Single mutations in a nanobody modelled against a DUF2947 family protein

The target was a DUF2947 family protein from Oceanospirillaceae, possibly one domain of it.

Target sequence: MSNYVPLSSFSKSWVFNRQDPFVSEEDKREIKWLSESKAADIWRDYISANHLHPELLKEEDWVVDTANEAGREAWEPRWESEEESLPDFVVEHLSHWGDDTKVFYCCSSDIVFETTWGVFKRTWKAFLFLDNGPVLVGRKKKQGVQFCTDGFARVLNRPV

Starting nanobody, numbered sequentially along the chain: QVQLQESGGGLVQAGGSLRLSCAASGNIFSYYNSGWYRQAPGKEREFVASITVDDITYYADSVKGRFTISRDNAKNTVYLQMNSLKPEDTAVYYCAVLRKGATTAVSDVKYWGQGTQVTVSS

Structure prediction before any mutation:
Amino acid sequence: MSNYVPLSSFSKSWVFNRQDPFVSEEDKREIKWLSESKAADIWRDYISANHLHPELLKEEDWVVDTANEAGREAWEPRWESEEESLPDFVVEHLSHWGDDTKVFYCCSSDIVFETTWGVFKRTWKAFLFLDNGPVLVGRKKKQGVQFCTDGFARVLNRPV
Amino acid sequence: QVQLQESGGGLVQAGGSLRLSCAASGNIFSYYNSGWYRQAPGKEREFVASITVDDITYYADSVKGRFTISRDNAKNTVYLQMNSLKPEDTAVYYCAVLRKGATTAVSDVKYWGQGTQVTVSS
Repeated sequence: MSNYVPLSSFSKSWVFNRQDPFVSEEDKREIKWLSESKAADIWRDYISANHLHPELLKEEDWVVDTANEAGREAWEPRWESEEESLPDFVVEHLSHWGDDTKVFYCCSSDIVFETTWGVFKRTWKAFLFLDNGPVLVGRKKKQGVQFCTDGFARVLNRPV
Repeated sequence: QVQLQESGGGLVQAGGSLRLSCAASGNIFSYYNSGWYRQAPGKEREFVASITVDDITYYADSVKGRFTISRDNAKNTVYLQMNSLKPEDTAVYYCAVLRKGATTAVSDVKYWGQGTQVTVSS
């Protein structure tokens, strides 16, 4: 049983097929859409055992607990600009992640993508067309980032 | 800073056609839904047409079948082809960029253009 479903079958796969923001074929091959069962496992393990979508998270969920937020800054100005890189404060918060670090882009309990930090840094603008509060986490990492619907990115640390 | 510049307005006889263009600084039309709004003298600004980043179009009932919105991302330009013009189409036409996820509402406009006058004579 594969943990992955073809990316082309994702209903919003068009986000990865634009000329701008561009995603190379090499990078697209490294963007994996998880099966519903695997997505649910990742969401439960990294985001919430109790709530299935970012807008449903409550105070018991570590993501929304202000004690776990190390800062926030607007992501939309960089996203809409010709500058290709992620906002500097996001890159700084994640500076310990190597390019091969596995990352999960968690849109909901049933929609999760797996890629590497290096690929995400090149393709983040395409991902952010999926912007209903997704949470980026690293495999076995404490750092995370939530890209909120209000246009701010919250840099986070998971409690151990 | 986003700047939107409309062109192509003018005076035309009823039944005629005009093509409006809206050029943007940067690649804004690849990232946000965009559209056209209009304001006649003494009236509130109203929705005319919009196009999403994935090419879904919306039209006000008053213009369906007569107006066509399109986008050329390579030129960073959105167009409004207006056919079968009527005197009631007389207004200042505004190009607009919409907040993320928005499709038609005036209140959801993020950036406005300067406007271009369209006058349709009988």

All structures and outcomes below were predicted by computation, and none was measured experimentally.

The first mutant, p.Tyr32Glu, was predicted to bind far worse than the starting nanobody. In CDR1, Tyr32 had rested against target Trp79 and Glu80 and hydrogen-bonded to the latter. The mutant could not be placed reliably on the target, probably because glutamate removed the ring and brought a negative charge to an acidic surface.

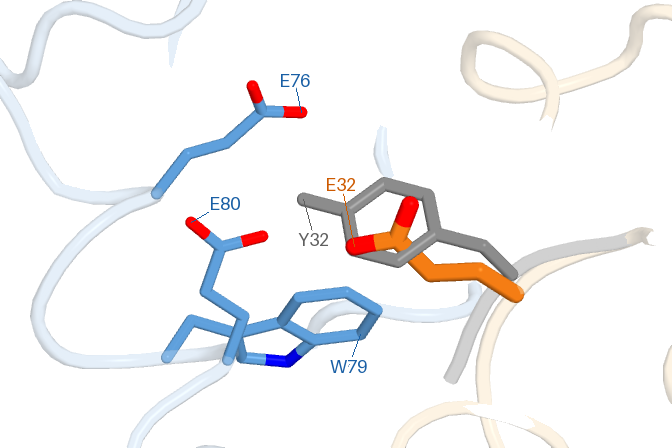
The p.Tyr32Glu mutant is overlaid on the earlier pose, with the old side chain gray, the new one orange and target Glu76, Trp79 and Glu80 blue. Here and below, any dashes link polar atoms that lie close in one sampled model; a bond that most other predictions lack is treated as absent in the text.

With p.Tyr31Ile, the modelled interaction became much weaker. Tyr31, also in CDR1, had hydrogen-bonded to target Asp20 and packed against Asp20, Pro21, Trp79, Lys125 and Phe129. Isoleucine, shorter and lacking a hydroxyl, presumably could not span this site, and no dependable binding geometry emerged.

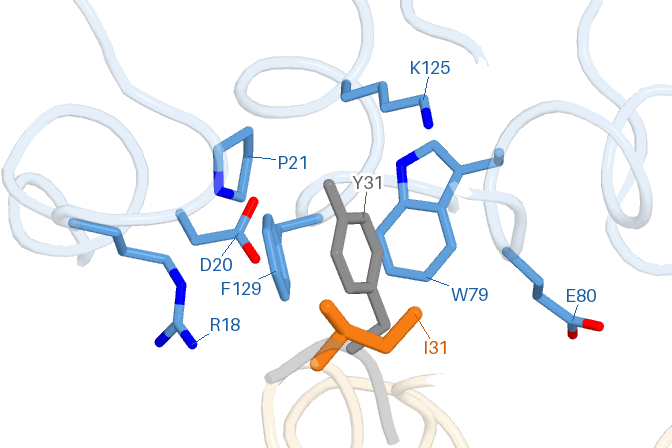
The p.Tyr31Ile mutation is shown with target Arg18, Asp20, Pro21, Trp79, Glu80, Lys125 and Phe129.

The p.Ile28Leu mutant was expected to be a weaker binder. Either side chain at this CDR1 position lay against target Glu80. Elsewhere, nanobody Lys100 gained a hydrogen bond to the backbone of target Leu128 and stopped packing against Glu76, but these shifts did not clearly explain the decline.

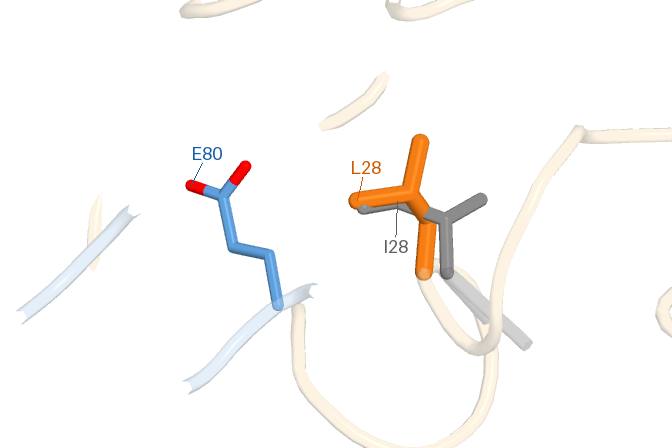
The p.Ile28Leu mutation appears beside target Glu80.

Predicted binding fell sharply with p.Tyr31Gln, and the model settled on no reliable arrangement. Glutamine can donate a hydrogen bond, so polarity alone seemed unable to replace the ring that had lain among target Pro21, Trp79 and Phe129.

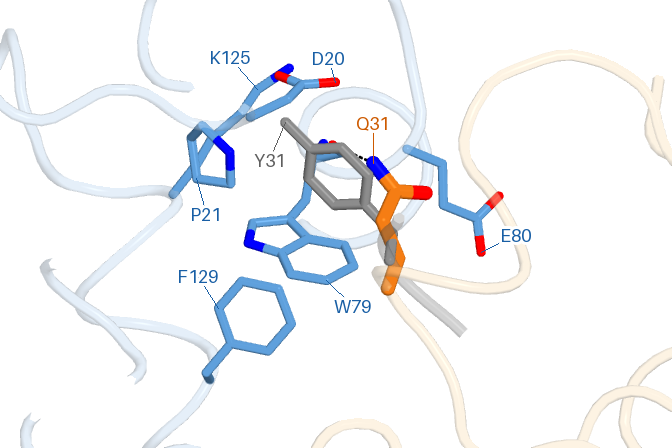
The p.Tyr31Gln mutation is drawn with target Asp20, Pro21, Trp79, Glu80, Lys125 and Phe129.

The mutation p.Tyr32Arg left the modelled interaction essentially unchanged and was not kept. Arginine traded the tyrosine's contacts for salt bridges to target Glu76 and Glu80. Nanobody Tyr31 gained contact with Glu80, while nanobody Lys100 lost its packing against target Trp75, Glu76 and Trp79. Gains and losses may have cancelled, and the contrast with glutamate suggested that charge mattered here.

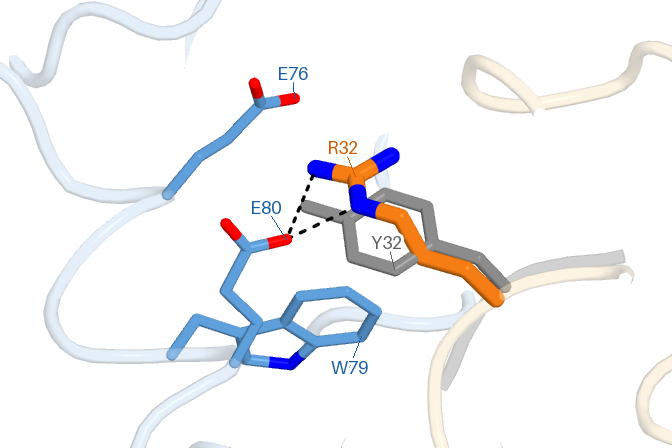
The p.Tyr32Arg mutation is shown near target Glu76, Trp79 and Glu80.

In CDR3, p.Lys100Gly gave a much weaker predicted binder. Lys100 had run along target Trp75, Glu76 and Trp79 to form a salt bridge with Asp131. Glycine offered neither the hydrocarbon stem nor the charged tip, a likely reason why the complex could no longer be modelled with confidence.

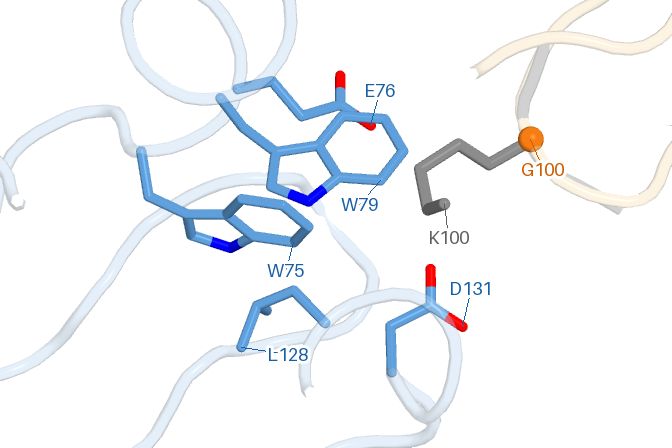
The p.Lys100Gly mutant is laid onto the earlier pose beside target Trp75, Glu76, Trp79, Leu128 and Asp131.

The p.Ala102Gly mutant was predicted to bind far worse, and its position on the target was uncertain. Ala102 had made no lasting contact with the target, so the contacts offered no explanation. Glycine might have made CDR3 too flexible.

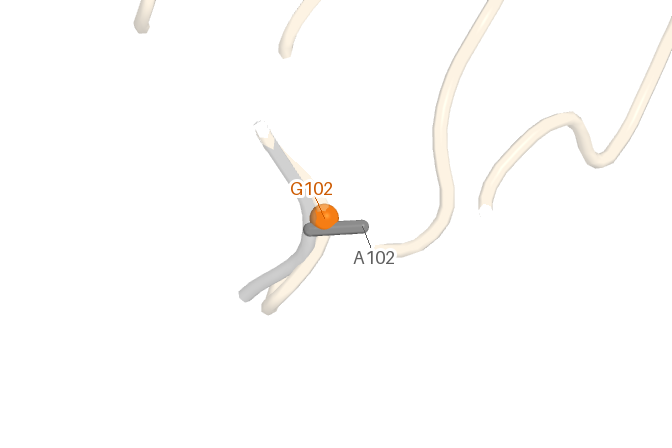
The p.Ala102Gly mutant is overlaid on the earlier pose, with no target residue close enough to draw.

A large drop in predicted binding followed p.Ser30Lys, which yielded no trustworthy complex. This CDR1 serine had hydrogen-bonded to target Arg18 through a backbone contact. A long cationic side chain may have crowded the site or been repelled by the arginine.

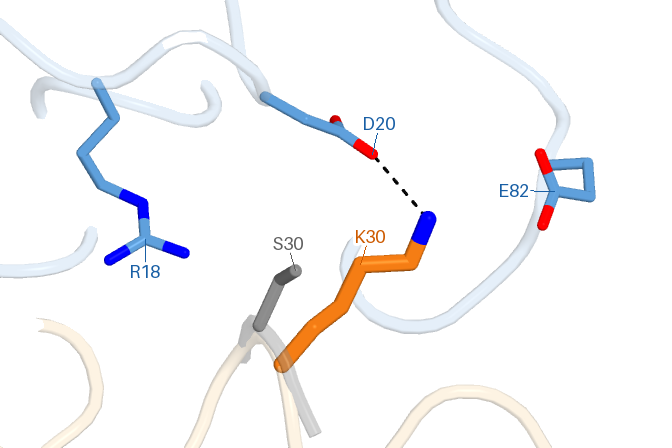
The p.Ser30Lys mutation is drawn with target Arg18, Asp20 and Glu82.

With p.Tyr111Thr, the modelled interaction became stronger, and this mutant replaced the starting nanobody as the running best. Tyr111 in CDR3 had hydrogen-bonded to target Glu80, whereas threonine made no persistent target contact. However, nanobody Lys110, previously paired with target Glu76, now formed a salt bridge with Glu80. Removing the bulky ring may have opened the way for this charge pair.

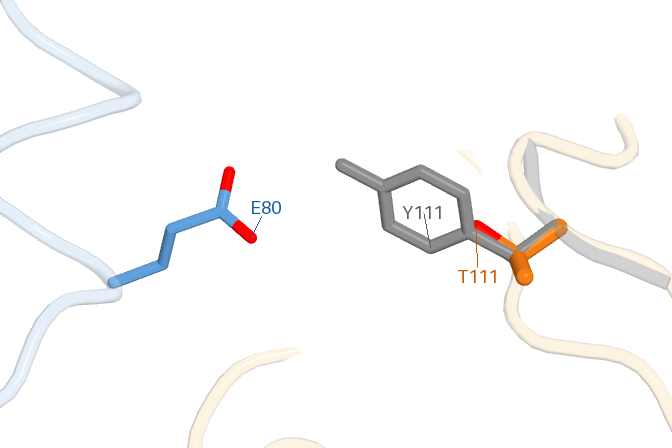
The p.Tyr111Thr mutation is shown with target Glu80.

On that background, p.Lys110Asn was expected to be a much weaker binder. Short, neutral asparagine could not reproduce the salt bridge to target Glu80, and no convincing placement was found. This supported the inference that the lysine helped anchor CDR3.

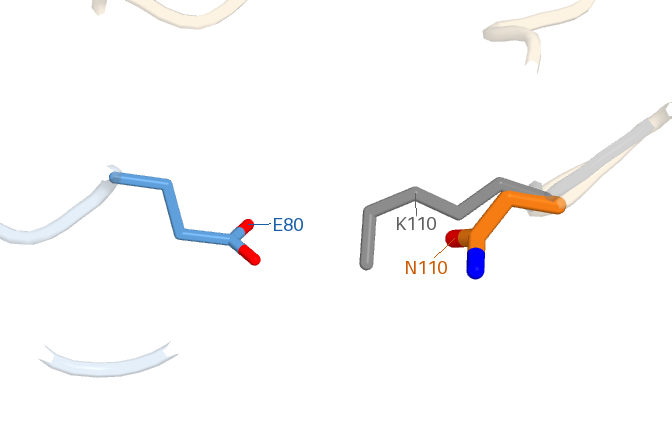
The p.Lys110Asn mutant is superimposed on the earlier pose near target Glu80.

The p.Lys100Val mutant was predicted to bind worse than the running best. Valine still touched target Trp75 and Asp131 but gave up the salt bridge and the packing against Glu76 and Trp79. A backbone hydrogen bond between nanobody Val53 and target Arg18 also disappeared. A short hydrophobic side chain apparently did only part of the lysine's job.

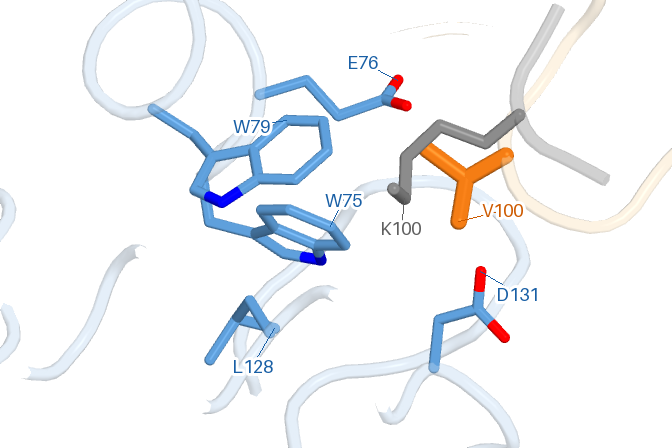
The p.Lys100Val mutation appears with target Trp75, Glu76, Trp79, Leu128 and Asp131.

The mutation p.Lys100Arg strengthened the modelled interaction and was carried forward with Thr111 in the new running best. Arginine preserved the packing against target Trp75, Glu76 and Trp79 and the salt bridge to Asp131, although it no longer packed against that aspartate. It added a salt bridge to Glu76 and a hydrogen bond to the backbone of target Thr149. Its broad guanidinium group probably reached partners that lysine's amine could not engage simultaneously.

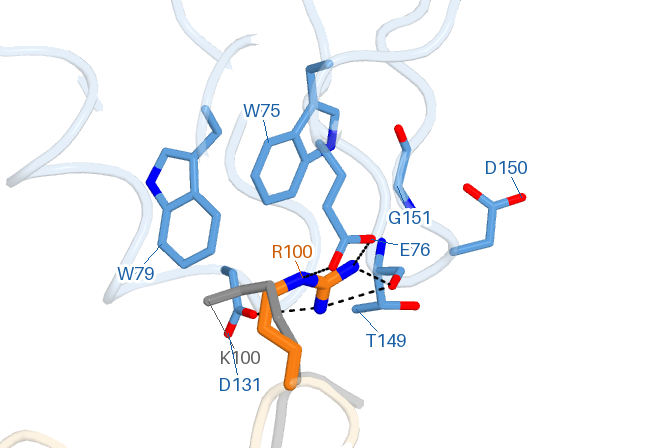
The p.Lys100Arg mutation is shown among target Trp75, Glu76, Trp79, Asp131, Thr149, Asp150 and Gly151.

Against this running best, p.Asn27Ala was predicted to bind far worse. Asn27 in CDR1 had hydrogen-bonded to target Asp20, which alanine only grazed. Nanobody Arg100 gained packing against target Asp131 but lost its bond to Thr149, and nanobody Tyr32 lost a hydrogen bond to target Glu76. The asparagine may thus have helped position the wider interface.

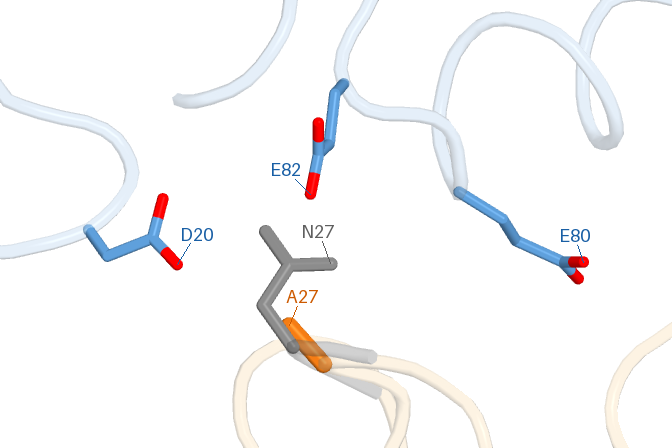
The p.Asn27Ala mutation is drawn with target Asp20, Glu80 and Glu82.

The modelled interaction weakened greatly with p.Tyr31Leu. Leucine lay against target Trp79 and Glu80, abandoning the tyrosine's contacts with Asp20, Pro21, Lys125 and Phe129, while nanobody Arg100 gained packing against target Asp131. Together with isoleucine and glutamine, this suggested that the site needed tyrosine's combination of reach, flat surface and hydroxyl.

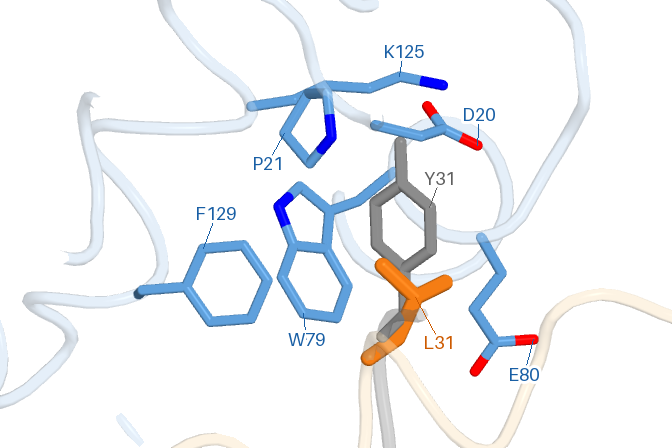
The p.Tyr31Leu mutation is shown with target Asp20, Pro21, Trp79, Glu80, Lys125 and Phe129.

For p.Ser30Asp, the prediction was a much weaker binder with no well-defined placement. In the running best, Ser30 sat against target Asp20 as well as bonding to Arg18, so aspartate may have met repulsion. Since lysine had also fared badly, the site seemed to prefer a small, neutral residue to either charge.

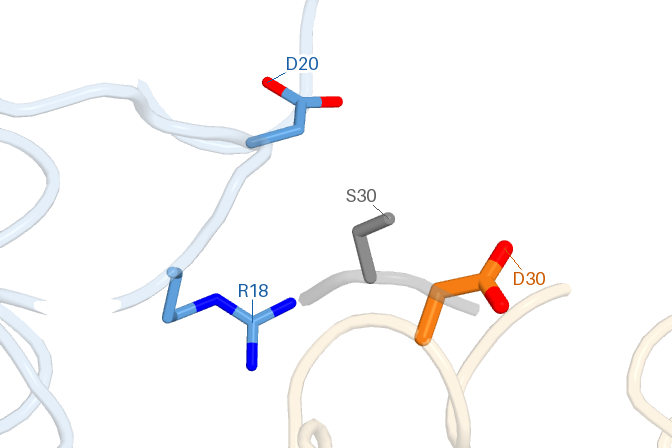
The p.Ser30Asp mutation appears beside target Arg18 and Asp20.

The p.Ile28Asn mutant was predicted to bind worse. Isoleucine had only brushed target Glu80 in the running best, whereas asparagine packed against it and hydrogen-bonded to its backbone. Yet nanobody Asn27 lost its bond to target Asp20 and touched Glu82 instead, and nanobody Val53 lost contact with target Phe129. The local gain may have cost more useful contacts elsewhere.

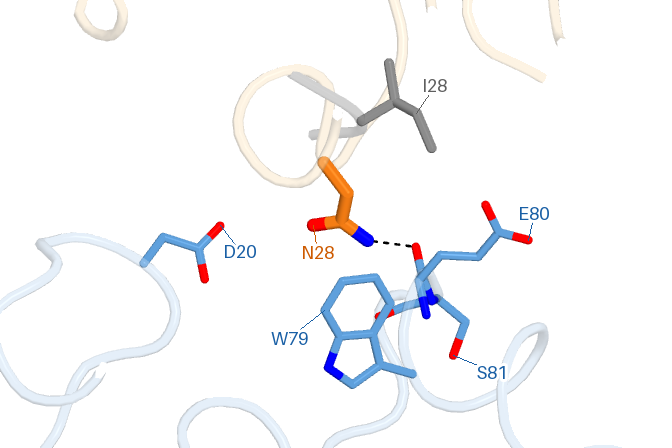
The p.Ile28Asn mutation is drawn with target Asp20, Trp79, Glu80 and Ser81.

The best design overall was p.Lys100Arg+p.Tyr111Thr. It was expected to be a much stronger binder than the starting nanobody, and its interface was modelled with confidence.

Final sequence: QVQLQESGGGLVQAGGSLRLSCAASGNIFSYYNSGWYRQAPGKEREFVASITVDDITYYADSVKGRFTISRDNAKNTVYLQMNSLKPEDTAVYYCAVLRRGATTAVSDVKTWGQGTQVTVSS

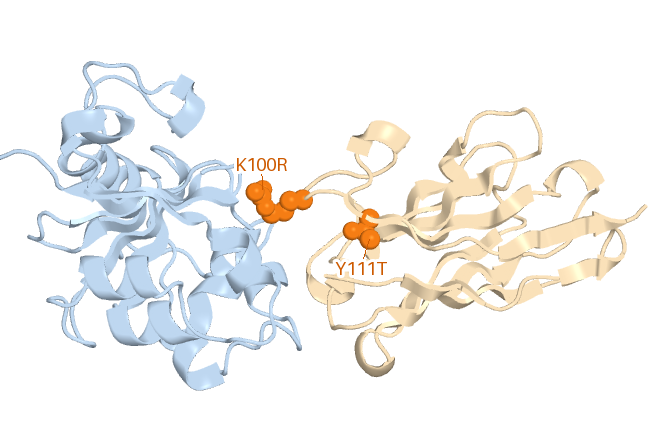
The whole final complex is shown with the target pale blue, the nanobody pale orange and the mutated side chains as orange spheres.

For this target, the predictions favored long, positive CDR3 side chains facing acidic residues: nanobody Arg100 lying along target Trp75 and Trp79 to reach Glu76 and Asp131, and nanobody Lys110 pairing with target Glu80, with threonine preferred to tyrosine at neighbouring position 111. In CDR1, they favored Asn27 and Tyr31 as hydrogen-bond donors to target Asp20, with the tyrosine ring against Pro21, Trp79, Lys125 and Phe129, a small neutral Ser30, and tyrosine or arginine at position 32. In CDR2, Val53 covered target Trp14 and Phe129 and Asp54 hydrogen-bonded to Trp14, although neither was varied. The models argued against a negative charge at nanobody position 32, either charge at 30, non-aromatic replacements at 31, and short, uncharged residues at 100 or 110. They also favored retaining nanobody Ile28 and Ala102, despite little or no direct contact with the target.